The target is thioredoxin domain-containing protein 17 from lice (Phthiraptera), a small protein of the thioredoxin family. The site is a stretch of helix near its N-terminus, together with the loop that follows and the neighbouring strands. The binder is a nanobody, numbered sequentially along its chain rather than by an antibody scheme.

Target sequence: MVTEVHVDGYDALNELLHSLNPETKLVLYFAGQVNDKGENWCPDCQAAEPIVKEVLEECSKKNFTFIHVSVGSREEWKDPNCKFRTDERFKLTSVPTLIKFHSVERLNDIECQDKENIRMLFEDL

Starting nanobody: QVQLVESGGGLVQAGGSLRLSCAASGFTVSEKNMAWYRQAPGKEREWVAAILRGVGEPKYADSVKGRFTISRDNAKNTVYLQMNSLKPEDTAVYYCYVYKGKDYWGQGTQVTVSA

The predicted pose of the binder on its target:
């Protein structure tokens, strides 16, 4: 069973990470904010979203937590002081980004658009 | 100023039940993720359960899943831990926890489960 959680912004993510069981297997998915029409300002995020959802549906027998993190608006993301870019735990340079938390394994924006890359990231969870 | 005050601990026989309370002040419990931890003598503090803000489902350590239930009462600004089918291994000091810019811990409430 994969537990899916959505958080909006850095403070919400940070609060969640401090409250979860420190032994929890976590995958973080960072993406741009979605508008009222369901459109992501980030084209790579728009392309990756259905692919990520499809692979998550394949993971019904796995046991990890998947956190969908909205990094906010395009303007917030472009700020070089954006905490998602400066925090040592994340150091994001692109969205979407998938991170297997507590490991060095991660997928950048292009890699998140390939089903096999995501499957391999989730393989040992 | 954030303050967490636990209560409801005590001595109970194995198989029994207790409900712990964590009365919070300085913030609204519905707006923060909150957790229970416990620490048995000679052991490190371990995570027990969390209740997330919003509509997310509560989360439990494997050792208590199915026996313990975390909940909150927003009107009383209080988080609860209902503990059923208690075992001697559940003996510990139980702590309420919140992160609000930094870690905040209650003073703890002792739970002792006799065989």
């Amino acid at each position: 069973m994969v537990t899916e959680v959505h958080v909006d912004g850095y403070d919400a993510l940070n609060e969640l990470l401090h409250s979860l069981n420190p032994e929890t297997k976590l995958v973080l998915y960072f993406a741009g904010q979605v508008n009222d029409k369901g459109e992501n300002w980030c084209p790579d995020c728009q392309a990756a979203e259905p692919i990520v959802k499809e692979v998550l549906e394949e993971c019904s027998k796995k046991n990890f937590t998947f956190i969908h993190v909205s990094v906010g608006s395009r303007e917030e993301w472009k700020d070089p002081n954006c905490k998602f870019r400066t925090d040592e735990r994340f150091k994001l340079t692109s969205v979407p980004t998938l991170i297997k938390f507590h490991s060095v394994e991660r997928l950048n924006d292009i890699e998140c658009q390939d089903k096999e890359n995501i499957r391999m990231l989730f393989e040992d969870l | 100023q954030v303050q967490l005050v636990e209560s409801g601990g005590g001595l109970v026989q194995a198989g029994g039940s207790l409900r712990l309370s964590c009365a919070a002040s300085g913030f609204t419990v519905s707006e923060k993720n909150m957790a229970w931890y416990r620490q048995a003598p000679g052991k490190e503090r371990e995570w027990v359960a969390a209740i997330l803000r919003g509509v997310g489902e509560p989360k439990y350590a494997d050792s208590v899943k199915g026996r313990f239930t975390i909940s909150r009462d927003n009107a009383k600004n209080t988080v609860y831990l209902q503990m059923n089918s208690l075992k001697p291994e559940d003996t510990a000091v139980y702590y309420c926890y919140v992160y609000k810019g930094k870690d905040y811990w209650g003073q703890g409430t002792q739970v002792t489960v006799s065989a």

All structures and binding effects here are computed predictions, and experiments might show something different.

At the start, the binder's K32 in CDR1 forms a salt bridge with target E15, and L52 in CDR2 rests against target L16. In CDR3, Y97 hydrogen-bonds to the backbone of target H18, while Y99 hydrogen-bonds to target N14 and lies across target E15 and H18. Framework W47 hydrogen-bonds to the backbone of target S19 and covers the target loop at L20, N21 and P22.

## Round 1: positions 32 and 33

The binder takes two CDR1 edits, K to R at position 32 and N to P at position 33. K32 pairs with target E15, and N33 only grazes target E15, L16 and S19. With both edits, the binder likely ranks below the running best, here the starting design. Its placement on the target is uncertain. Arginine keeps the positive charge while proline constrains the backbone, but this round cannot separate their effects.

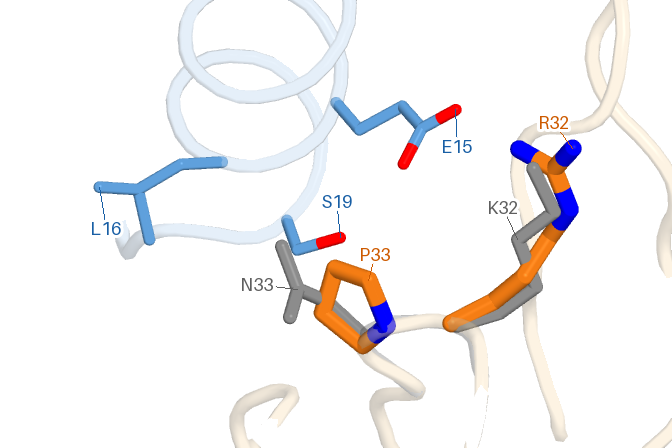
K to R at 32 and N to P at 33, overlaid on the earlier pose, with old side chains gray, new ones orange and target E15, L16 and S19 blue. Here and below, any dashes link polar atoms that lie close in one sampled model; the description keeps to bonds found in a majority of the models.

## Round 2: position 33

N to P at position 33 now comes alone, replacing the asparagine that brushes the target helix. This binder is predicted to engage the target less tightly than the running best does. No dependable pose emerges. Proline is thus unfavorable by itself, perhaps because it distorts CDR1 or removes a useful amide.

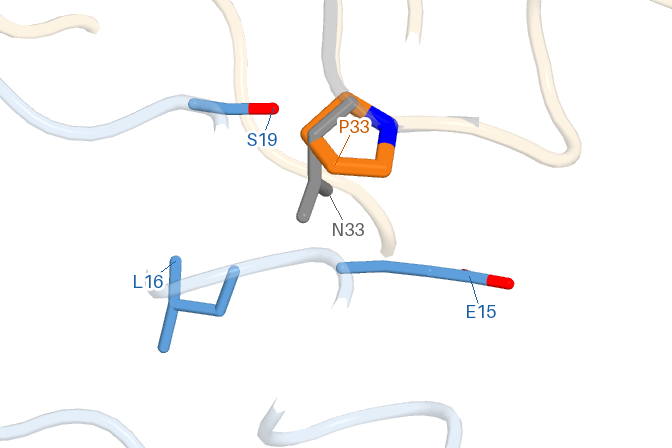
N to P at 33, overlaid on the earlier pose beside target E15, L16 and S19.

## Round 3: positions 33 and 52

The edits are N to F at position 33 and L to F at position 52. Both old residues meet target L16, N33 faintly and L52 more closely. The variant's modelled grip is looser than before. Its contacts cannot be read reliably. Two added rings may crowd the same face of the helix, though either alone could be responsible.

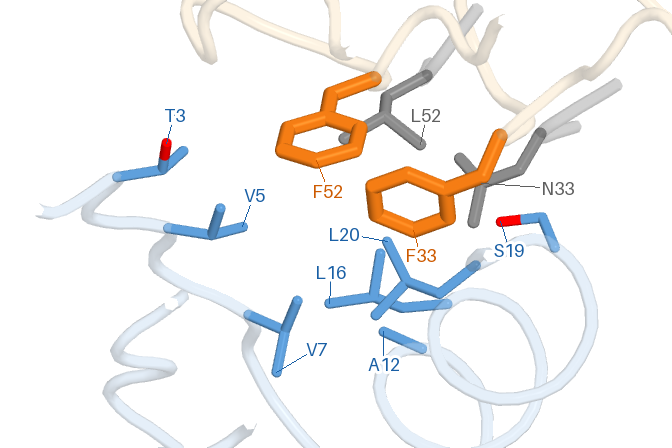
N to F at 33 and L to F at 52, with target T3, V5, V7, A12, L16, S19 and L20.

## Round 4: positions 52 and 97

L to K at position 52 comes with Y to D at position 97. L52 leans on target L16, and Y97 bonds to the backbone of target H18. The pair is expected to render the binder less potent at binding. The complex is poorly defined, but both edits put a charge where an uncharged residue meets the target, and shedding water from either would plausibly be costly.

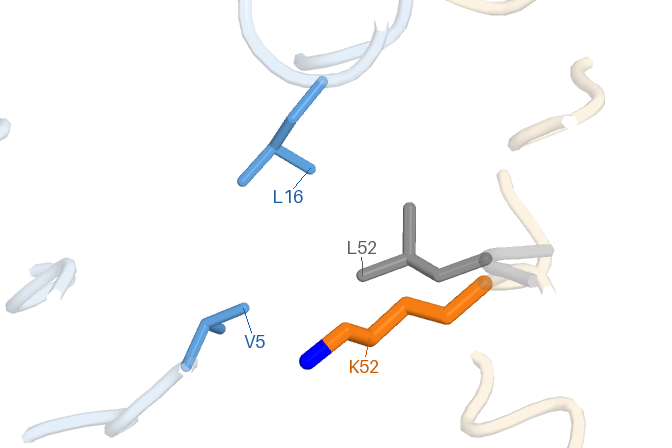
L to K at 52, superposed on the earlier pose near target V5 and L16.

## Round 5: positions 33 and 58

Next are N to S at position 33 and P to T at position 58. N33 skims the target helix, while P58 in CDR2 has no lasting contact with the target. Against the running best, the computed outcome is negative for binding. There is no reliable pose to explain it. Serine has less reach than asparagine, and losing proline may loosen CDR2, so either could contribute.

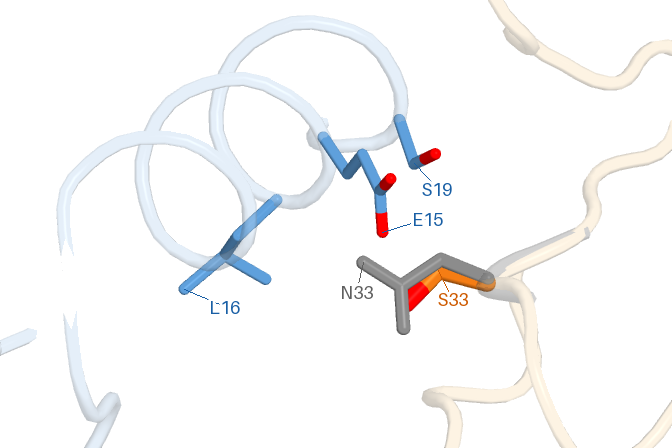
N to S at 33, superposed on the earlier pose with target E15, L16 and S19.

## Round 6: position 33

N to T at position 33 puts a small, branched polar residue in place of the amide bordering target E15, L16 and S19. With this edit, the binder likely ranks below the running best. Its binding geometry is unresolved, but the result suggests that modest size and polarity are not enough here.

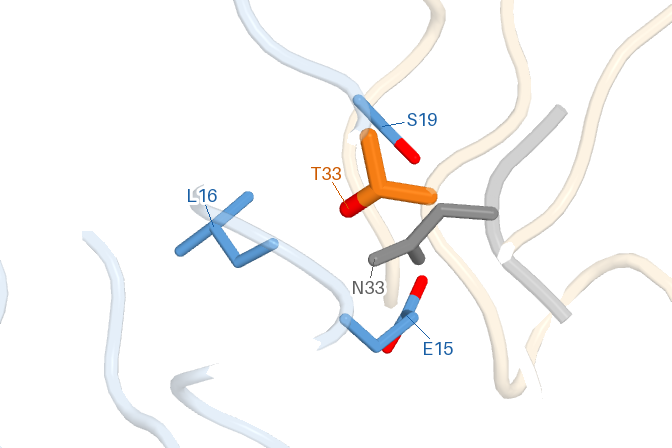
N to T at 33, with target E15, L16 and S19.

## Round 7: position 103

The edit is D to F at position 103, in CDR3, where the aspartate just reaches target H18. The binder bearing it is predicted to engage the target less tightly than the running best, still the starting design. No trustworthy contacts account for this. The ring may simply be left exposed where a charge is comfortable.

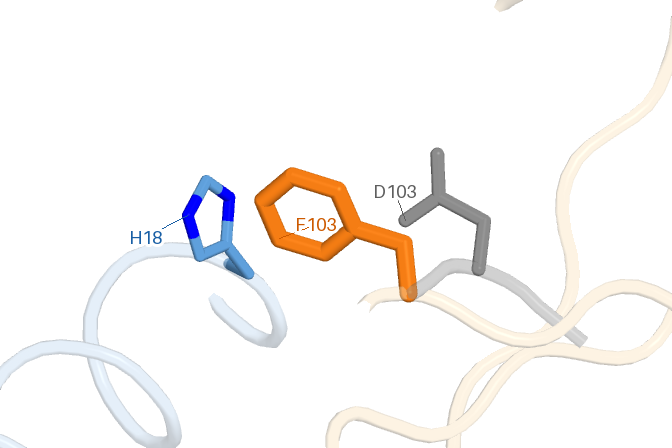
D to F at 103, with target H18.

## Round 8: position 52

L to I at position 52 moves the branch point of the side chain resting on target L16. The variant's predicted grip is tighter than before, and it becomes the running best. I52 keeps target L16 and adds target S19, while the binder's V55 now meets target V5 on the adjacent strand. Isoleucine probably fits the helix surface better and seats CDR2 a little differently, with no change in size or hydrophobic character.

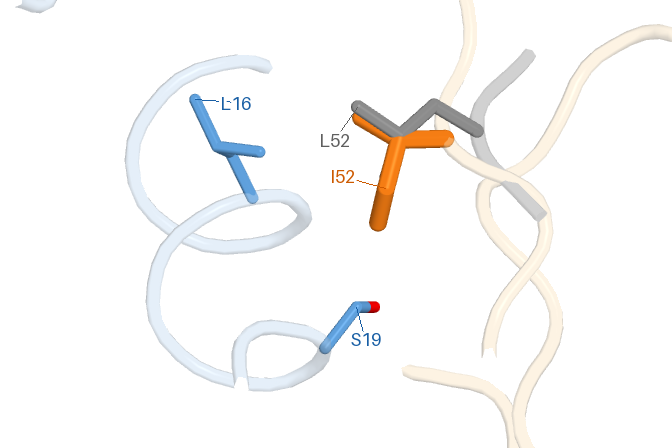
L to I at 52, with target L16 and S19.

## Round 9: positions 97 and 99

Two CDR3 tyrosines change, Y to N at position 97 and Y to E at position 99. In the running best, both lie against target H18, and Y99 also covers target E15. The edits are predicted to render the binder far less potent at binding. It cannot be placed with confidence. Losing both rings presumably strips packing from the helix, and E99 may repel target E15, but neither edit is isolated.

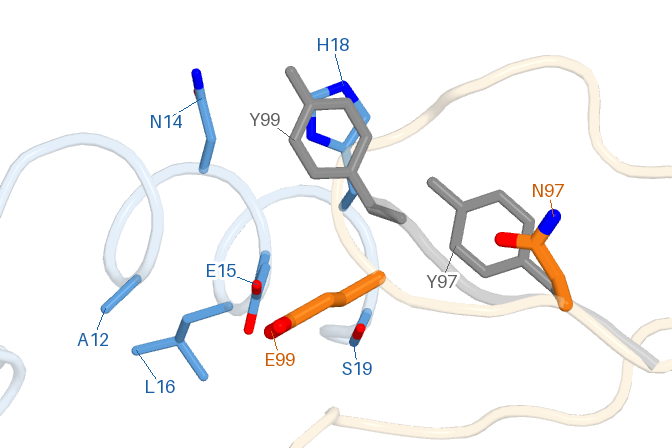
Y to N at 97 and Y to E at 99, overlaid on the earlier pose with target residues including N14, E15, H18 and S19.

## Round 10: position 103

D to N at position 103 keeps the shape of the residue grazing target H18 but removes its charge. Compared with the running best, the computed effect on binding is negative. The pose is uncertain. Since phenylalanine also fares poorly here, the carboxylate may matter, either near the target histidine or in shaping CDR3.

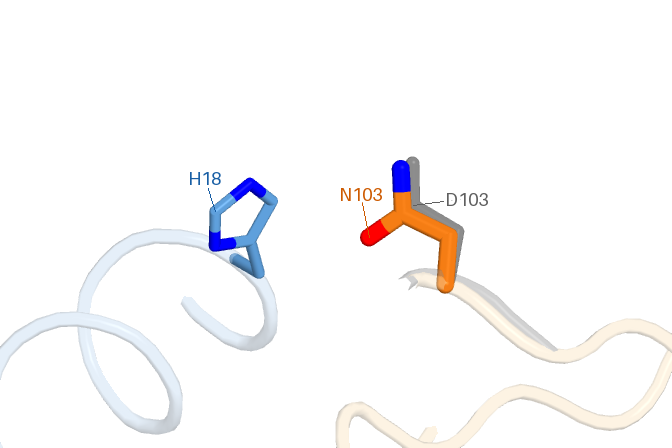
D to N at 103, overlaid on the earlier pose beside target H18.

## Round 11: position 33

The edit is N to R at position 33. In the current running best, N33 hydrogen-bonds to the backbone of target E15 and sits against target S19. With arginine, the binder likely ranks far below the running best. No clear docking arrangement emerges. A long, charged side chain probably cannot fit where a short amide approaches the helix backbone.

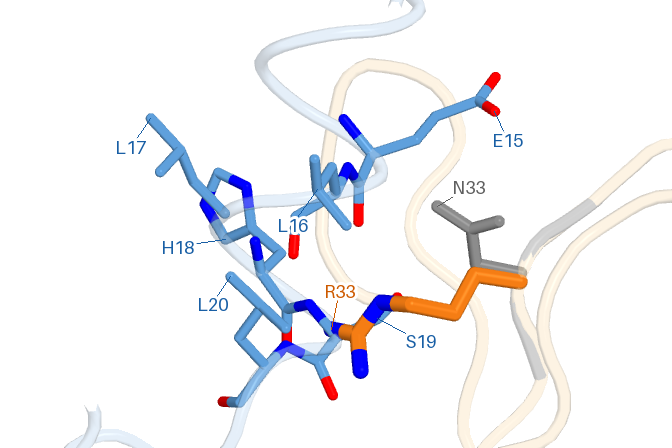
N to R at 33, superposed on the earlier pose along target E15 through L20.

## Round 12: positions 31 and 99

E to R at position 31 is paired with Y to R at position 99. E31 in CDR1 makes no consistent target contact, whereas Y99 spans target E15 and H18. This binder is expected to engage the target far less tightly than the running best does. Without a settled pose, the loss cannot be assigned to either edit. Adding positive charge is apparently no sure gain, even with the target's acidic E15 nearby.

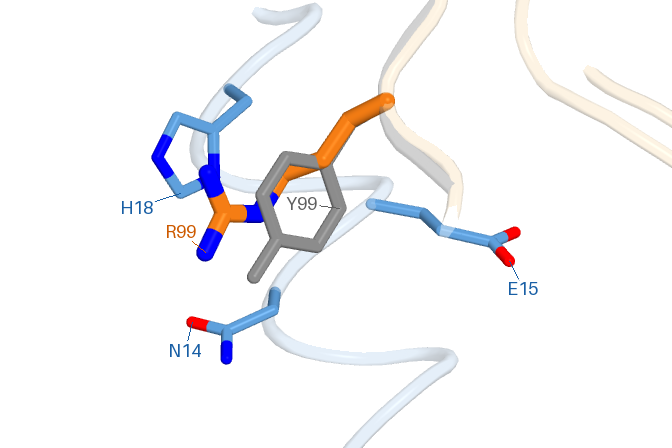
Y to R at 99, superposed on the earlier pose with target N14, E15 and H18.

## Round 13: position 59

K to F at position 59 replaces a CDR2 lysine that only brushes target T3. The variant's modelled grip is far tighter than before, and F59 joins I52 in the running best.

The ring lies against target T3, V5 and L20, bridging strand and loop. Elsewhere, binder R53 gains a salt bridge with target E15 and binder Y97 regains its bond to the target H18 backbone, while I52 lets go of target S19 and V55 of target V5. The likely reason for the gain is that a flat hydrophobic ring buries a largely nonpolar patch that a flexible, charged lysine leaves uncovered.

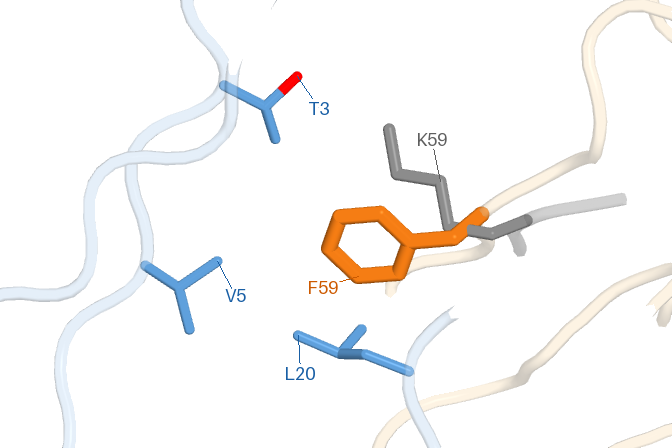
K to F at 59, with target T3, V5 and L20.

## Round 14: positions 56 and 100

The edits are G to D at position 56, in CDR2, and K to I at position 100, in CDR3. Neither old residue stays in contact with the target. Together they render the binder more potent in predicted binding, and both are carried forward.

The new residues have no persistent target contact either. However, I52 now reaches target L20 and V55 returns to target V5, while N33 and R53 lose their bonds to target E15. An indirect effect on loop shape or charge is plausible, but the contacts do not reveal which edit helps or how.

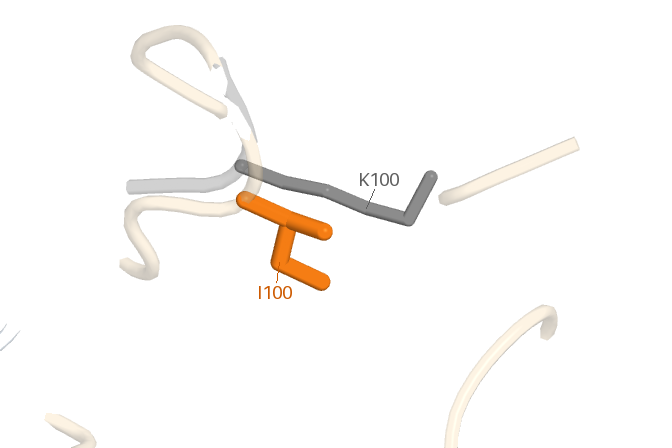
K to I at 100, with no target residue near enough to be drawn.

## Round 15: position 33

N to R at position 33 returns, now in a design where N33 only skims target E15, L16 and S19. Against the running best, the computed outcome is strongly negative for binding. Again the binder has no well-defined placement. Arginine is costly whether or not N33 has a hydrogen bond to the target to lose, which points toward bulk or charge as the problem.

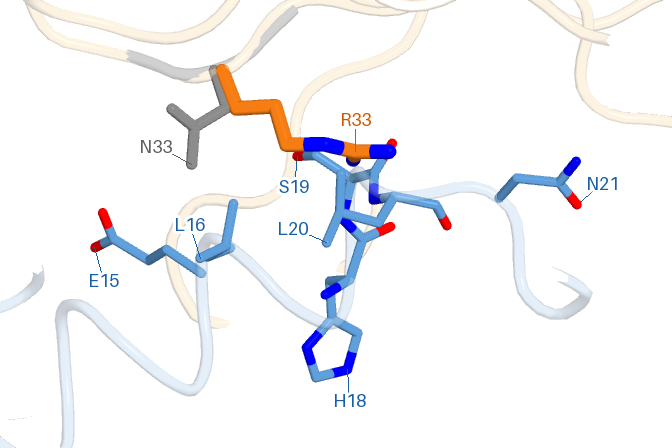
N to R at 33, overlaid on the earlier pose with target E15, L16 and H18 through N21.

## Round 16: position 52

I to P at position 52 alters the side chain now nestled against target L16 and L20. With proline, the binder likely ranks below the running best. P52 keeps only target L16. W47 also loses target P22 and V55 loses target V5, although N33 recovers its bond to the target E15 backbone. Proline's short reach and constrained backbone seem to cost more packing than that bond repays.

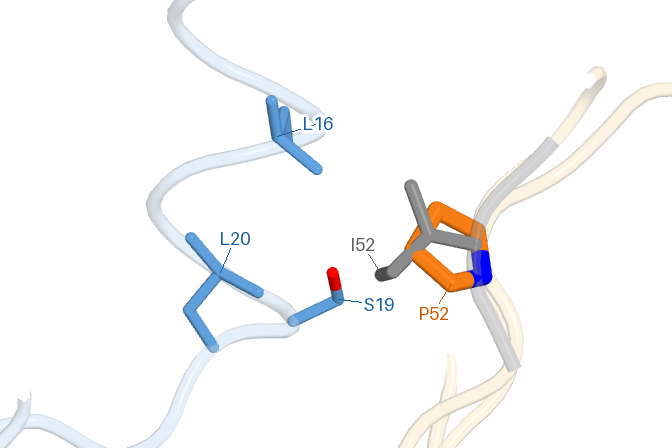
I to P at 52, with target L16, S19 and L20.

## Round 17: position 99

Y to S at position 99 removes the ring lying over target E15 and H18. This binder is predicted to engage the target about as tightly as the running best, which stays unchanged. S99 touches only target E15, but binder Y37 now hydrogen-bonds to the backbone of target H18, and the backbone of binder G101 bonds to target E15. The small serine may let these groups approach, offsetting the lost packing.

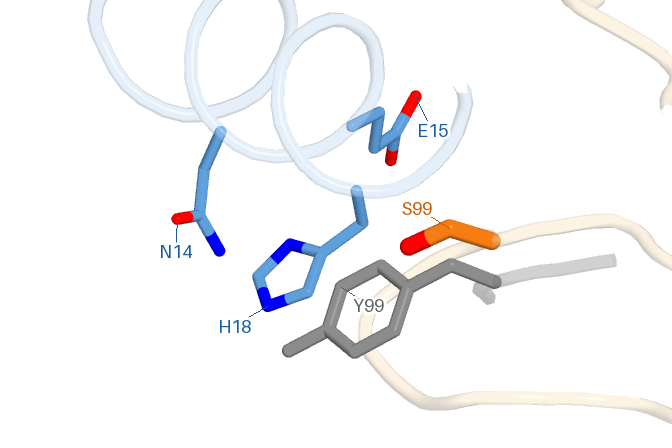
Y to S at 99, with target N14, E15 and H18.

## Round 18: position 99

Y to V at position 99 swaps the same ring, on target E15 and H18, for a short branched hydrophobe. The variant's predicted grip is looser than before, so tyrosine stays. V99 still touches both target residues, so the contacts alone do not explain the loss. Valine may offer less surface than tyrosine without allowing the compensating bonds seen with serine.

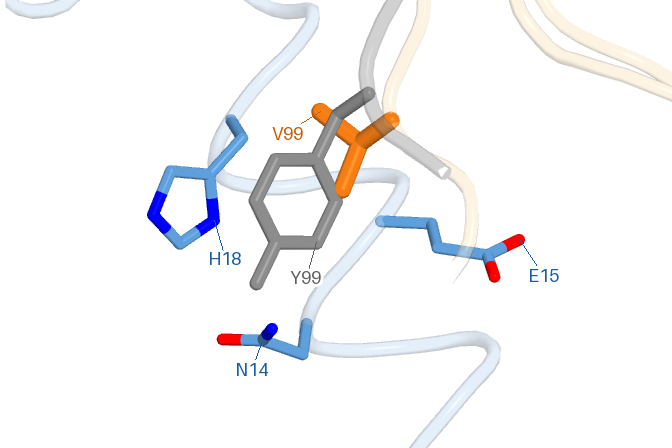
Y to V at 99, with target N14, E15 and H18.

## The resulting design

The overall best is the design from round 14: QVQLVESGGGLVQAGGSLRLSCAASGFTVSEKNMAWYRQAPGKEREWVAAIIRGVDEPFYADSVKGRFTISRDNAKNTVYLQMNSLKPEDTAVYYCYVYIGKDYWGQGTQVTVSA

It carries L to I at position 52, G to D at position 56, K to F at position 59 and K to I at position 100. It is predicted to bind far better than the start, and its interface is modelled with confidence.

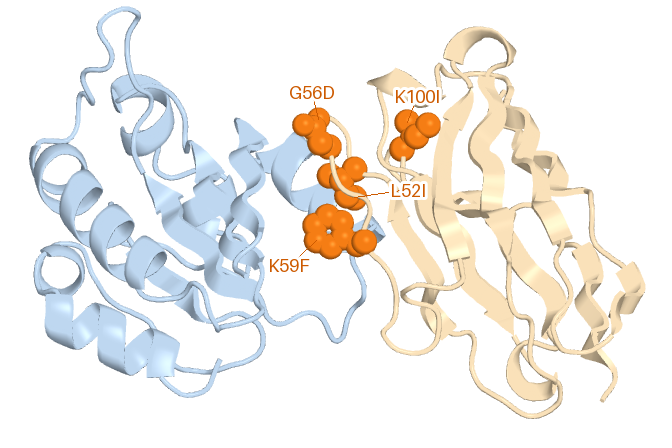
The whole final complex, with the target pale blue, the binder pale orange and side chains that differ from the start as orange spheres.

## What this target wants

The predictions favor hydrophobic coverage where the target's helix, loop and strands meet. The clearest gain comes from an aromatic ring at binder position 59, which ends up against target T3, L20 and T65. Beside it, position 52 does best with isoleucine, on target L16 and L20, and V55 covers target V5. D56 and I100 are favored as a pair, apparently indirectly.

Along the helix and loop, the modelled interface retains K32 paired with target E15, W47 over target L20 to P22, and hydrogen bonds from W47 and Y97 to the target backbone, though none of these three positions is edited alone. Position 99 accepts tyrosine across target E15 and H18, or serine with compensating bonds nearby, more readily than valine.

The predictions also favor keeping the binder's N33 and D103, since every variant replacing either fares worse despite their light contacts. They disfavor arginine at 33 in particular, proline at 33 or 52, and the paired edits that put a charge in place of the packing or hydrogen-bonding side chains at 52, 97 or 99.